# Nanobody design against a bacterial Pleckstrin homology domain

The target is a Pleckstrin homology domain-containing protein from Microbacteriaceae bacteria, possibly a single domain of it. Its site is mostly loops, with a few helix and strand residues.

Target sequence: MAQITRDGSDAVVTLSVFEKVEGLLASTRFSLSNVTSVEVLDDAHEQIKGWGRDFKLAGRYVPDTTAVGTFRNGEERGITLALVHSDTPRGLRIELSGEPYSRVVIGLADPETTKAEVFDD

Starting nanobody (VHH): QVQLQESGGGLVQAGGSLRLSCAVSGSFSSILGTGWYRQAPGKQREFVASINSGGSINYRDSVKGRFTISRDNAKNTVYLQMNSLKPEDTAVYYCNAVVYRYDSNGPLGDYWGQGTQVTVSS

Backbone model:
């Protein structure tokens, strides 16, 4: 049940206790000026499918069910923070530059509203 | 901060072997993963091999069976044993490490070495 909210010029990703434990993660923050794109996902699991098992650095990956953790972006440079659960398959893909993560894939109940509230001016 | 020092590159004839080393030093709590990438002149950088915190290993298909990644956790060093080298393996090889800097869960750091040249002649 990770949430993403705006705090001034930053986005704040607040993790549940389950996500912190299962993913070996802490809540994180990134600058909105470092966001290069935000895309609504009809199925966030598809972003990790096919390479998540092979490129998991830490956390939990169960195909089409759970992707919570830190993943290398396959052949690409960069690191994905994944926060995807079976009961929230829709979400956002957030691309970043100049941050430790190059991508955040987060499952959300209402990704369109979250995108507008956090990322739109 | 965190430094990556590569060594072991050089000139070798086709069919030969080289062993690359990469030592990870500096201020960090734990290593989530280490790996090797390579870039030939005029080409994009490509993945070669990796090993993660749990010991899972992944290879680029074109090097499977010829290259072996390993690590020494006591020395924070990752190795790439390259056997049966081919001219197409010629590239600058870069070491990468992804770490947690303070605690076992963050903040994340993604660090790269300066590269070591591998040249395979026919």
């Amino acid at each position: 049940m990770a949430q993403i909210t705006r705090d001034g010029s930053d986005a704040v990703v607040t993790l549940s206790v389950f996500e912190k434990v299962e993913g070996l993660l802490a809540s994180t923050r990134f600058s909105l000026s470092n966001v290069t794109s935000v895309e609504v996902l009809d199925d966030a699991h598809e972003q990790i499918k096919g390479w998540g098992r092979d490129f998991k650095l830490a956390g939990r990956y169960v195909p089409d069910t759970t992707a919570v953790g830190t993943f290398r972006n396959g052949e690409e440079r960069g690191i994905t923070l994944a926060l995807v659960h079976s009961d929230t398959p829709r979400g956002l893909r957030i691309e970043l530059s100049g941050e430790p993560y190059s991508r955040v894939v987060i499952g959300l109940a209402d990704p369109e509203t979250t995108k507008a509230e956090v990322f739109d001016d | 901060q965190v430094q990556l020092q590569e060594s072991g590159g050089g000139l070798v004839q086709a069919g030969g072997s080289l062993r690359l080393s990469c030592a990870v030093s500096g201020s960090f709590s734990s290593i989530l993963g280490t790996g090797w990438y390579r870039q030939a002149p005029g080409k994009q950088r490509e993945f070669v091999a990796s090993i993660n915190s749990g010991g899972s290993i992944n290879y680029r298909d074109s090097v499977k069976g010829r290259f072996t990644i390993s690590r020494d956790n006591a020395k924070n060093t990752v190795y790439l044993q390259m056997n049966s080298l081919k001219p197409e393996d010629t590239a600058v090889y870069y070491c990468n490490a992804v770490v947690y800097r303070y605690d076992s869960n963050g903040p994340l750091g993604d660090y790269w070495g300066q590269g070591t040249q591998v040249t395979v002649s026919s």

The site mixes nonpolar target residues (Leu24, Phe55, Leu57, Ile79, Pro100) with charged ones (Arg72, Glu75, Arg77). All structures and binding effects here are computed, not measured.

Numbering is sequential along each chain, not an antibody scheme, and residues are the nanobody's unless marked as the target's. Each design is compared with the parent sequence, the best one so far.

## Design 1

With p.Gly55Val and p.Asn58Ser in CDR2 and p.Asn105Asp in CDR3, the design ranks worse. Asn105 hydrogen-bonds to the backbone of target Leu25 and Ala26, whereas Asp105 holds no lasting contact, a plausible cause. Position 58 trades packing on target Asp54 for a bond to its backbone, and position 55 stays unengaged.

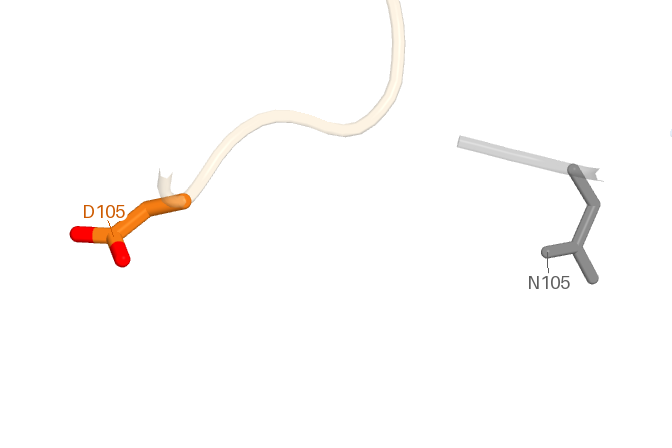
The p.Asn105Asp change is overlaid in the new pose, old side chain gray and new orange, with no target residue (otherwise blue) close enough to draw. Throughout, dashed lines are the polar contacts of just the one model drawn; the text counts only contacts that most of the models share.

## Design 2

Combining p.Asn52Met in CDR2 with p.Leu108Ile and p.Asp110Arg in CDR3 gives a far poorer predicted binder. In the parent sequence, Asn52 bonds to the backbone of target Lys56, Leu108 rests against target Thr70, Ile79, Pro100 and Tyr101, and Asp110 meets target Ile79. Methionine cannot replace asparagine's hydrogen bond, but without a reliable model of the complex the cause stays open.

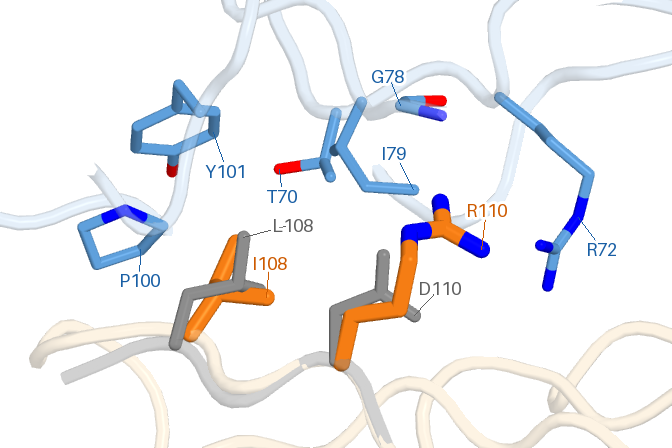
The changes p.Leu108Ile and p.Asp110Arg are overlaid on the parent pose near target Arg72, Ile79 and Tyr101.

## Design 3

The CDR3 pair p.Asn105Tyr and p.Asp110Gly ranks far lower. No dependable pose emerges. Tyrosine may fit poorly where Asn105 bonds to the target's Leu25 loop, and glycine removes the side chain lying against target Ile79.

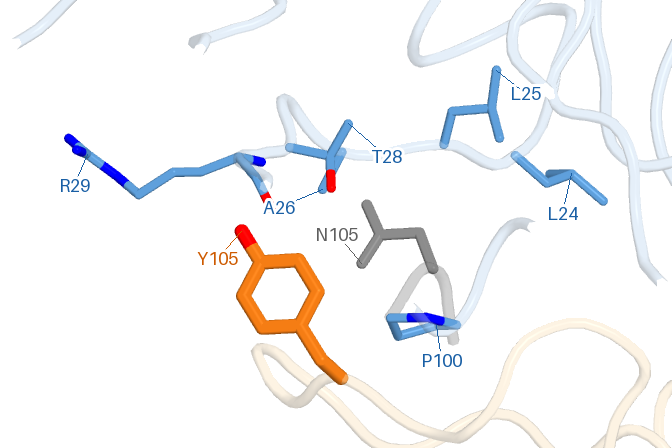
Overlaid on the parent pose, p.Asn105Tyr appears with target Leu24, Leu25 and Ala26.

## Design 4

Together, p.Ser53Gly in CDR2 and p.Tyr100Leu in CDR3 are expected to reduce affinity sharply. Ser53 and Tyr100 hydrogen-bond to the target backbone at Leu57 and Leu24, respectively. Their replacements lack hydroxyl groups and make no stable contact, which probably loosens the interface. Phe47 also loses target Phe55, which Ser50 now meets.

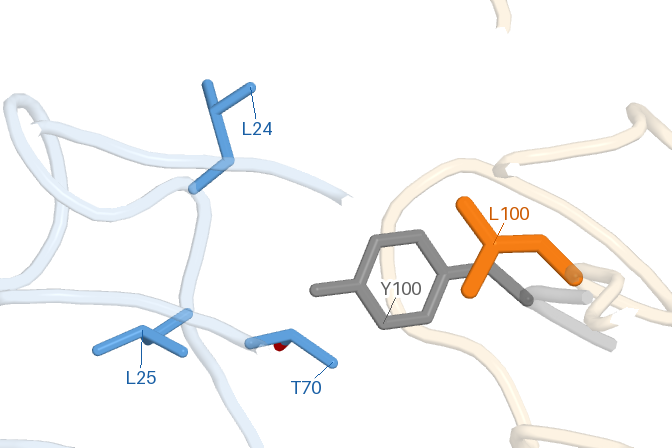
The p.Tyr100Leu change is shown with target Leu24, Leu25 and Thr70.

## Design 5

A design carrying p.Leu32Lys in CDR1, p.Asn52Phe in CDR2 and p.Asn96Lys in CDR3 ranks far worse. Its placement is uncertain, so only the old contacts offer clues. Lys32 brings charge where leucine packs against target Leu57, Ala58 and Thr70. Lys96 may repel target Arg72, the hydrogen-bond partner of Asn96, and Phe52 lacks the amide suited to the target backbone.

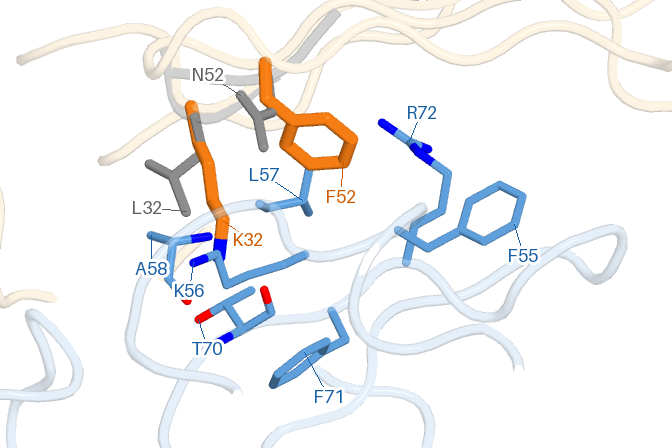
The changes p.Leu32Lys and p.Asn52Phe are superimposed on the parent pose beside target Lys56, Leu57 and Ala58.

## Design 6

With p.Asn58Ser, p.Asn105Glu and p.Leu108Phe, the nanobody is expected to be a much weaker binder. Phe108 still reaches target Ile79, Pro100 and Tyr101, but Ser58 and Glu105 disengage. The Ser53 hydrogen bond and the salt bridge from framework Arg60 to target Glu75 also vanish. As in design 1, an acid at 105 fails to hold the target's Leu25 loop.

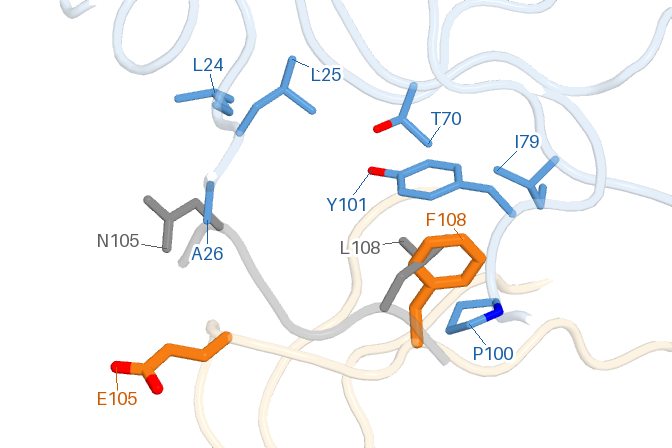
Target Leu25, Ile79, Pro100 and Tyr101 accompany p.Leu108Phe and p.Asn105Glu.

## Design 7

The set p.Asn58Glu, p.Leu108Met and p.Asp110Met ranks much lower. The complex cannot be modelled with confidence. Glu58 may be repelled by target Asp54, which Asn58 lies against, while the long methionines may fit poorly around target Ile79.

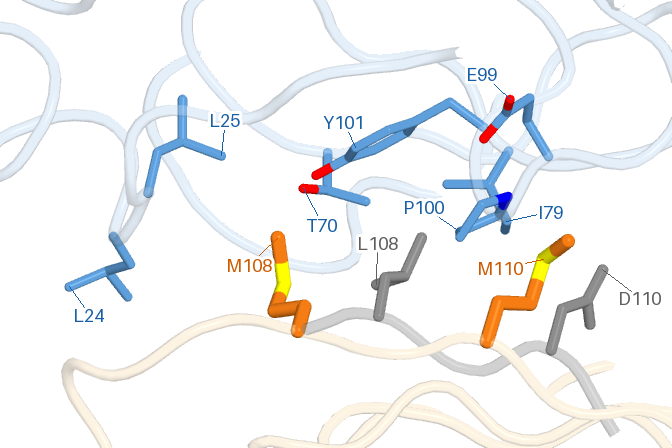
Laid onto the parent pose, p.Leu108Met and p.Asp110Met appear with target Ile79, Pro100 and Tyr101.

## Design 8

The changes p.Leu32Ile in CDR1, p.Ser53Arg in CDR2 and p.Leu108Val in CDR3 yield a better predicted binder, which becomes the parent sequence. Where serine bonds to the backbone of target Leu57, the longer Arg53 packs against target Leu24. Ile32 keeps target Leu57 and Thr70, and Val108 keeps target Ile79, Pro100 and Tyr101. Tyr100 gains a bond to target Thr70, perhaps using room left by the smaller valine, though no change can be credited alone.

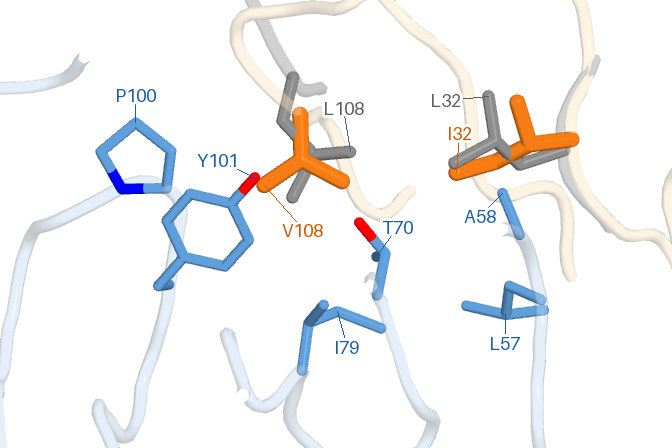
The changes p.Leu108Val and p.Leu32Ile are shown with target Leu57, Thr70, Ile79 and Tyr101.

## Design 9

In CDR3, p.Asn96Ser and p.Tyr100Trp are expected to reduce affinity. Serine seems too short to keep the hydrogen bond to target Arg72. Tryptophan lacks tyrosine's hydroxyl and loses the bonds to target Leu24 and Thr70. A new salt bridge from Asp110 to target Arg72 apparently does not compensate.

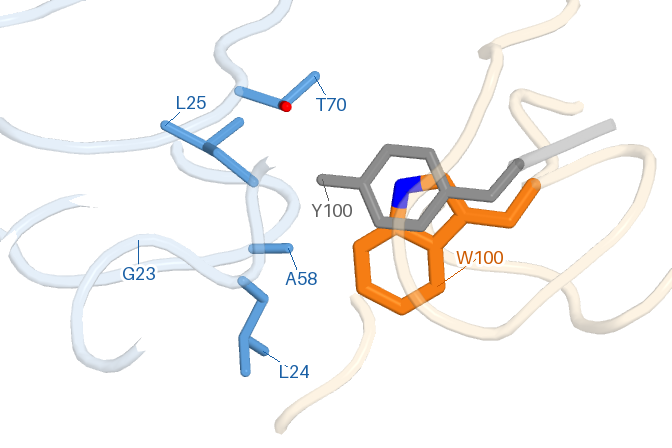
The p.Tyr100Trp change appears with target Leu24, Ala58 and Thr70.

## Design 10

With p.Thr34Tyr in CDR1 and p.Pro107Met in CDR3, the design ranks higher, and both changes carry forward. Thr34 only grazes target Arg72, whereas Tyr34 bonds to it through its own backbone, and framework Tyr37 bonds to it too. Met107 brushes target Ala26 and Ser27, where proline has no lasting contact. Better engagement of the target arginine may outweigh losing the Arg60 salt bridge and the bond from Tyr100 to target Thr70.

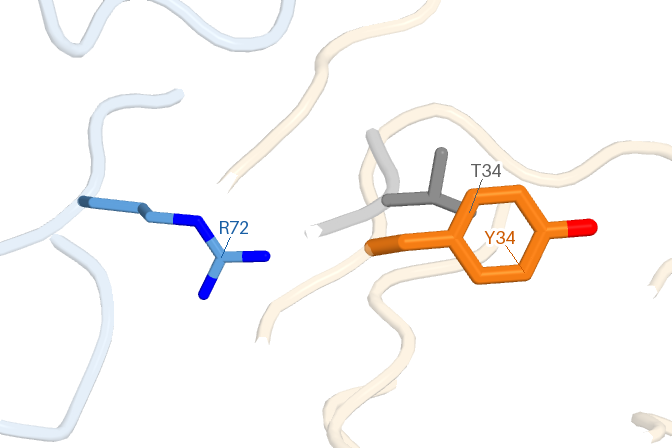
The p.Thr34Tyr change is drawn beside target Arg72.

## Design 11

Pairing p.Ser50Gly in CDR2 with p.Asp110Asn in CDR3 is expected to enhance affinity, and this becomes the parent sequence. Asp110 makes only glancing contact by this stage, but Asn110 bonds to the backbone of target Arg77 and packs against target Ile79. Unlike aspartate, an amide can donate a hydrogen bond, which may explain the gain. Gly50 gives up serine's contact with target Arg72, Tyr37 shifts to target Gly74 and Glu75, and Ile32 picks up target Ala58.

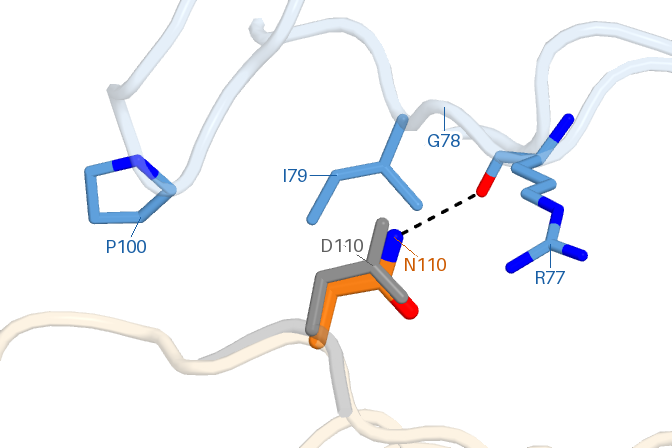
Target Arg77, Gly78, Ile79 and Pro100 are drawn around p.Asp110Asn.

## Design 12

The CDR3 changes p.Asn105Asp, p.Val108Ala and p.Asn110Glu make a poorer predicted binder. Position 105 remains marginal, Ala108 still meets target Tyr101, and Glu110 bonds to the backbone of target Gly78 instead of Arg77. These similar contacts do not clearly explain the drop.

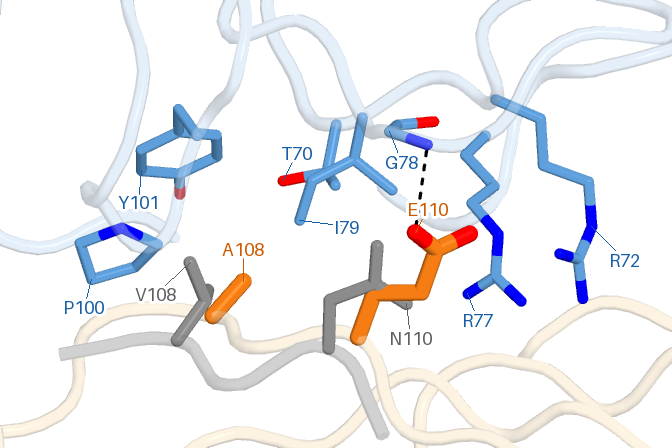
The changes p.Asn110Glu and p.Val108Ala appear with target Arg77, Gly78, Ile79 and Tyr101.

## Design 13

Introducing p.Tyr34Leu in CDR1 with p.Tyr100Ser and p.Gly106Gln in CDR3 gives a design that ranks lower. The bonds from Tyr34 to target Arg72 and from Tyr100 to target Leu24 disappear, and Arg53 loses its hold on target Leu24 and Leu57. Gln106 reaches further than glycine, to target Thr28 and Pro100, but seemingly cannot offset this.

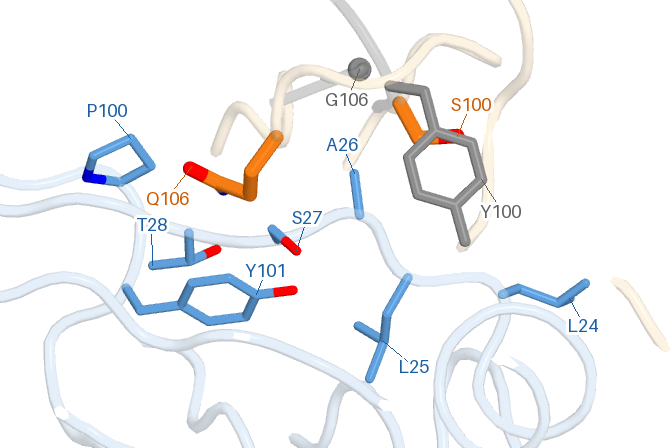
Target Leu24, Thr28 and Pro100 are shown with p.Gly106Gln and p.Tyr100Ser.

## Design 14

With p.Asn52Tyr and p.Asn110Tyr, the design is expected to be a far weaker binder. No trustworthy pose results. The asparagines bond to the target backbone at Lys56 and Arg77, and bulky rings probably cannot reproduce that close approach.

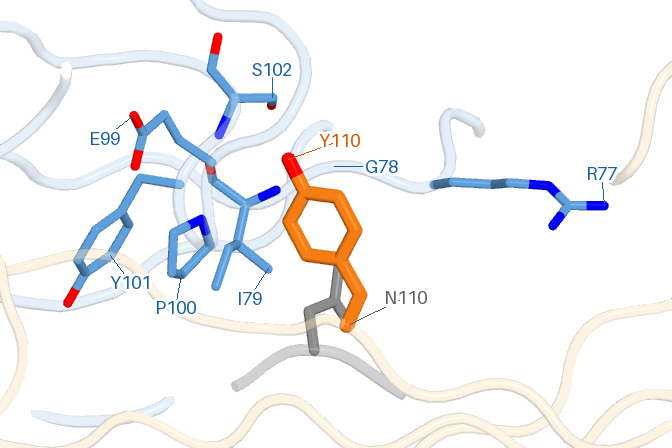
The p.Asn110Tyr change is overlaid on the parent pose near target Arg77, Ile79 and Pro100.

## Design 15

The combination of p.Tyr34Leu, p.Asn96His and p.Val108Phe ranks far worse. Its binding mode is unresolved. It replaces Tyr34 and Asn96, which both bond to target Arg72, and may crowd the spot where valine meets target Tyr101.

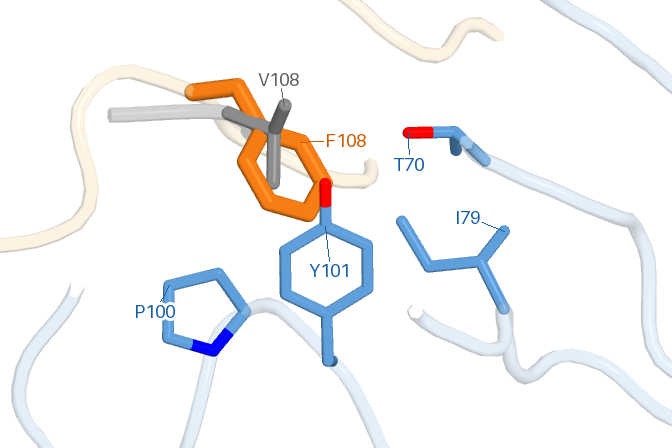
Superimposed on the parent pose, p.Val108Phe appears with target Thr70, Ile79, Pro100 and Tyr101.

## Final sequence

Design 11 is the best overall, ranking far better than the start, with a confidently predicted interface. It carries p.Leu32Ile, p.Thr34Tyr, p.Ser50Gly, p.Ser53Arg, p.Pro107Met, p.Leu108Val and p.Asp110Asn.

Final nanobody: QVQLQESGGGLVQAGGSLRLSCAVSGSFSSIIGYGWYRQAPGKQREFVAGINRGGSINYRDSVKGRFTISRDNAKNTVYLQMNSLKPEDTAVYYCNAVVYRYDSNGMVGNYWGQGTQVTVSS

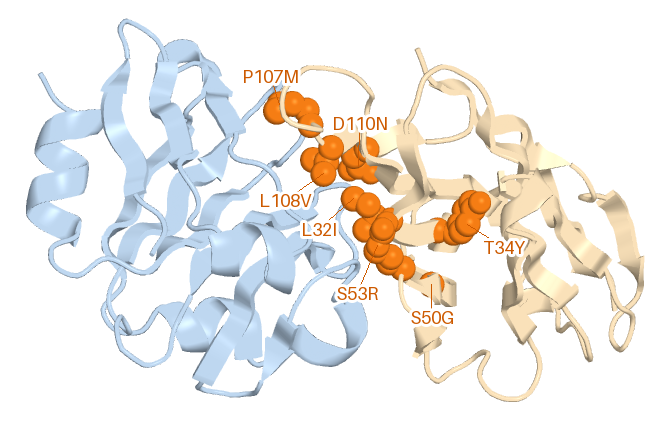
The whole final complex shows the target in pale blue, the nanobody in pale orange and side chains that differ from the start as orange spheres.

## What this target wants from a binder

The predictions favor hydrogen bonds to the target's backbone: from Asn52 to target Lys56, Tyr100 to target Leu24 and Asn110 to target Arg77. Arg53 adds a main-chain bond to target Leu57 while packing against target Leu24. Target Arg72 suits neutral partners, namely Asn96 and the Tyr34 backbone.

Moderately sized aliphatic side chains are favored for packing: Ile32 and Val98 around target Leu57, Met107 on target Pro100 and Val108 on target Tyr101. The framework contributes too, with Phe47 on target Phe55 and both Tyr37 and Arg60 at target Glu75, where the salt bridge is present again in the final model.

Because the changes come in groups, individual rules remain inferences. The predictions disfavor replacing Asn52, Asn96 or Tyr100, and they weigh against acids at 105, lysine at 32, leucine at 34 and larger side chains at 108 or 110.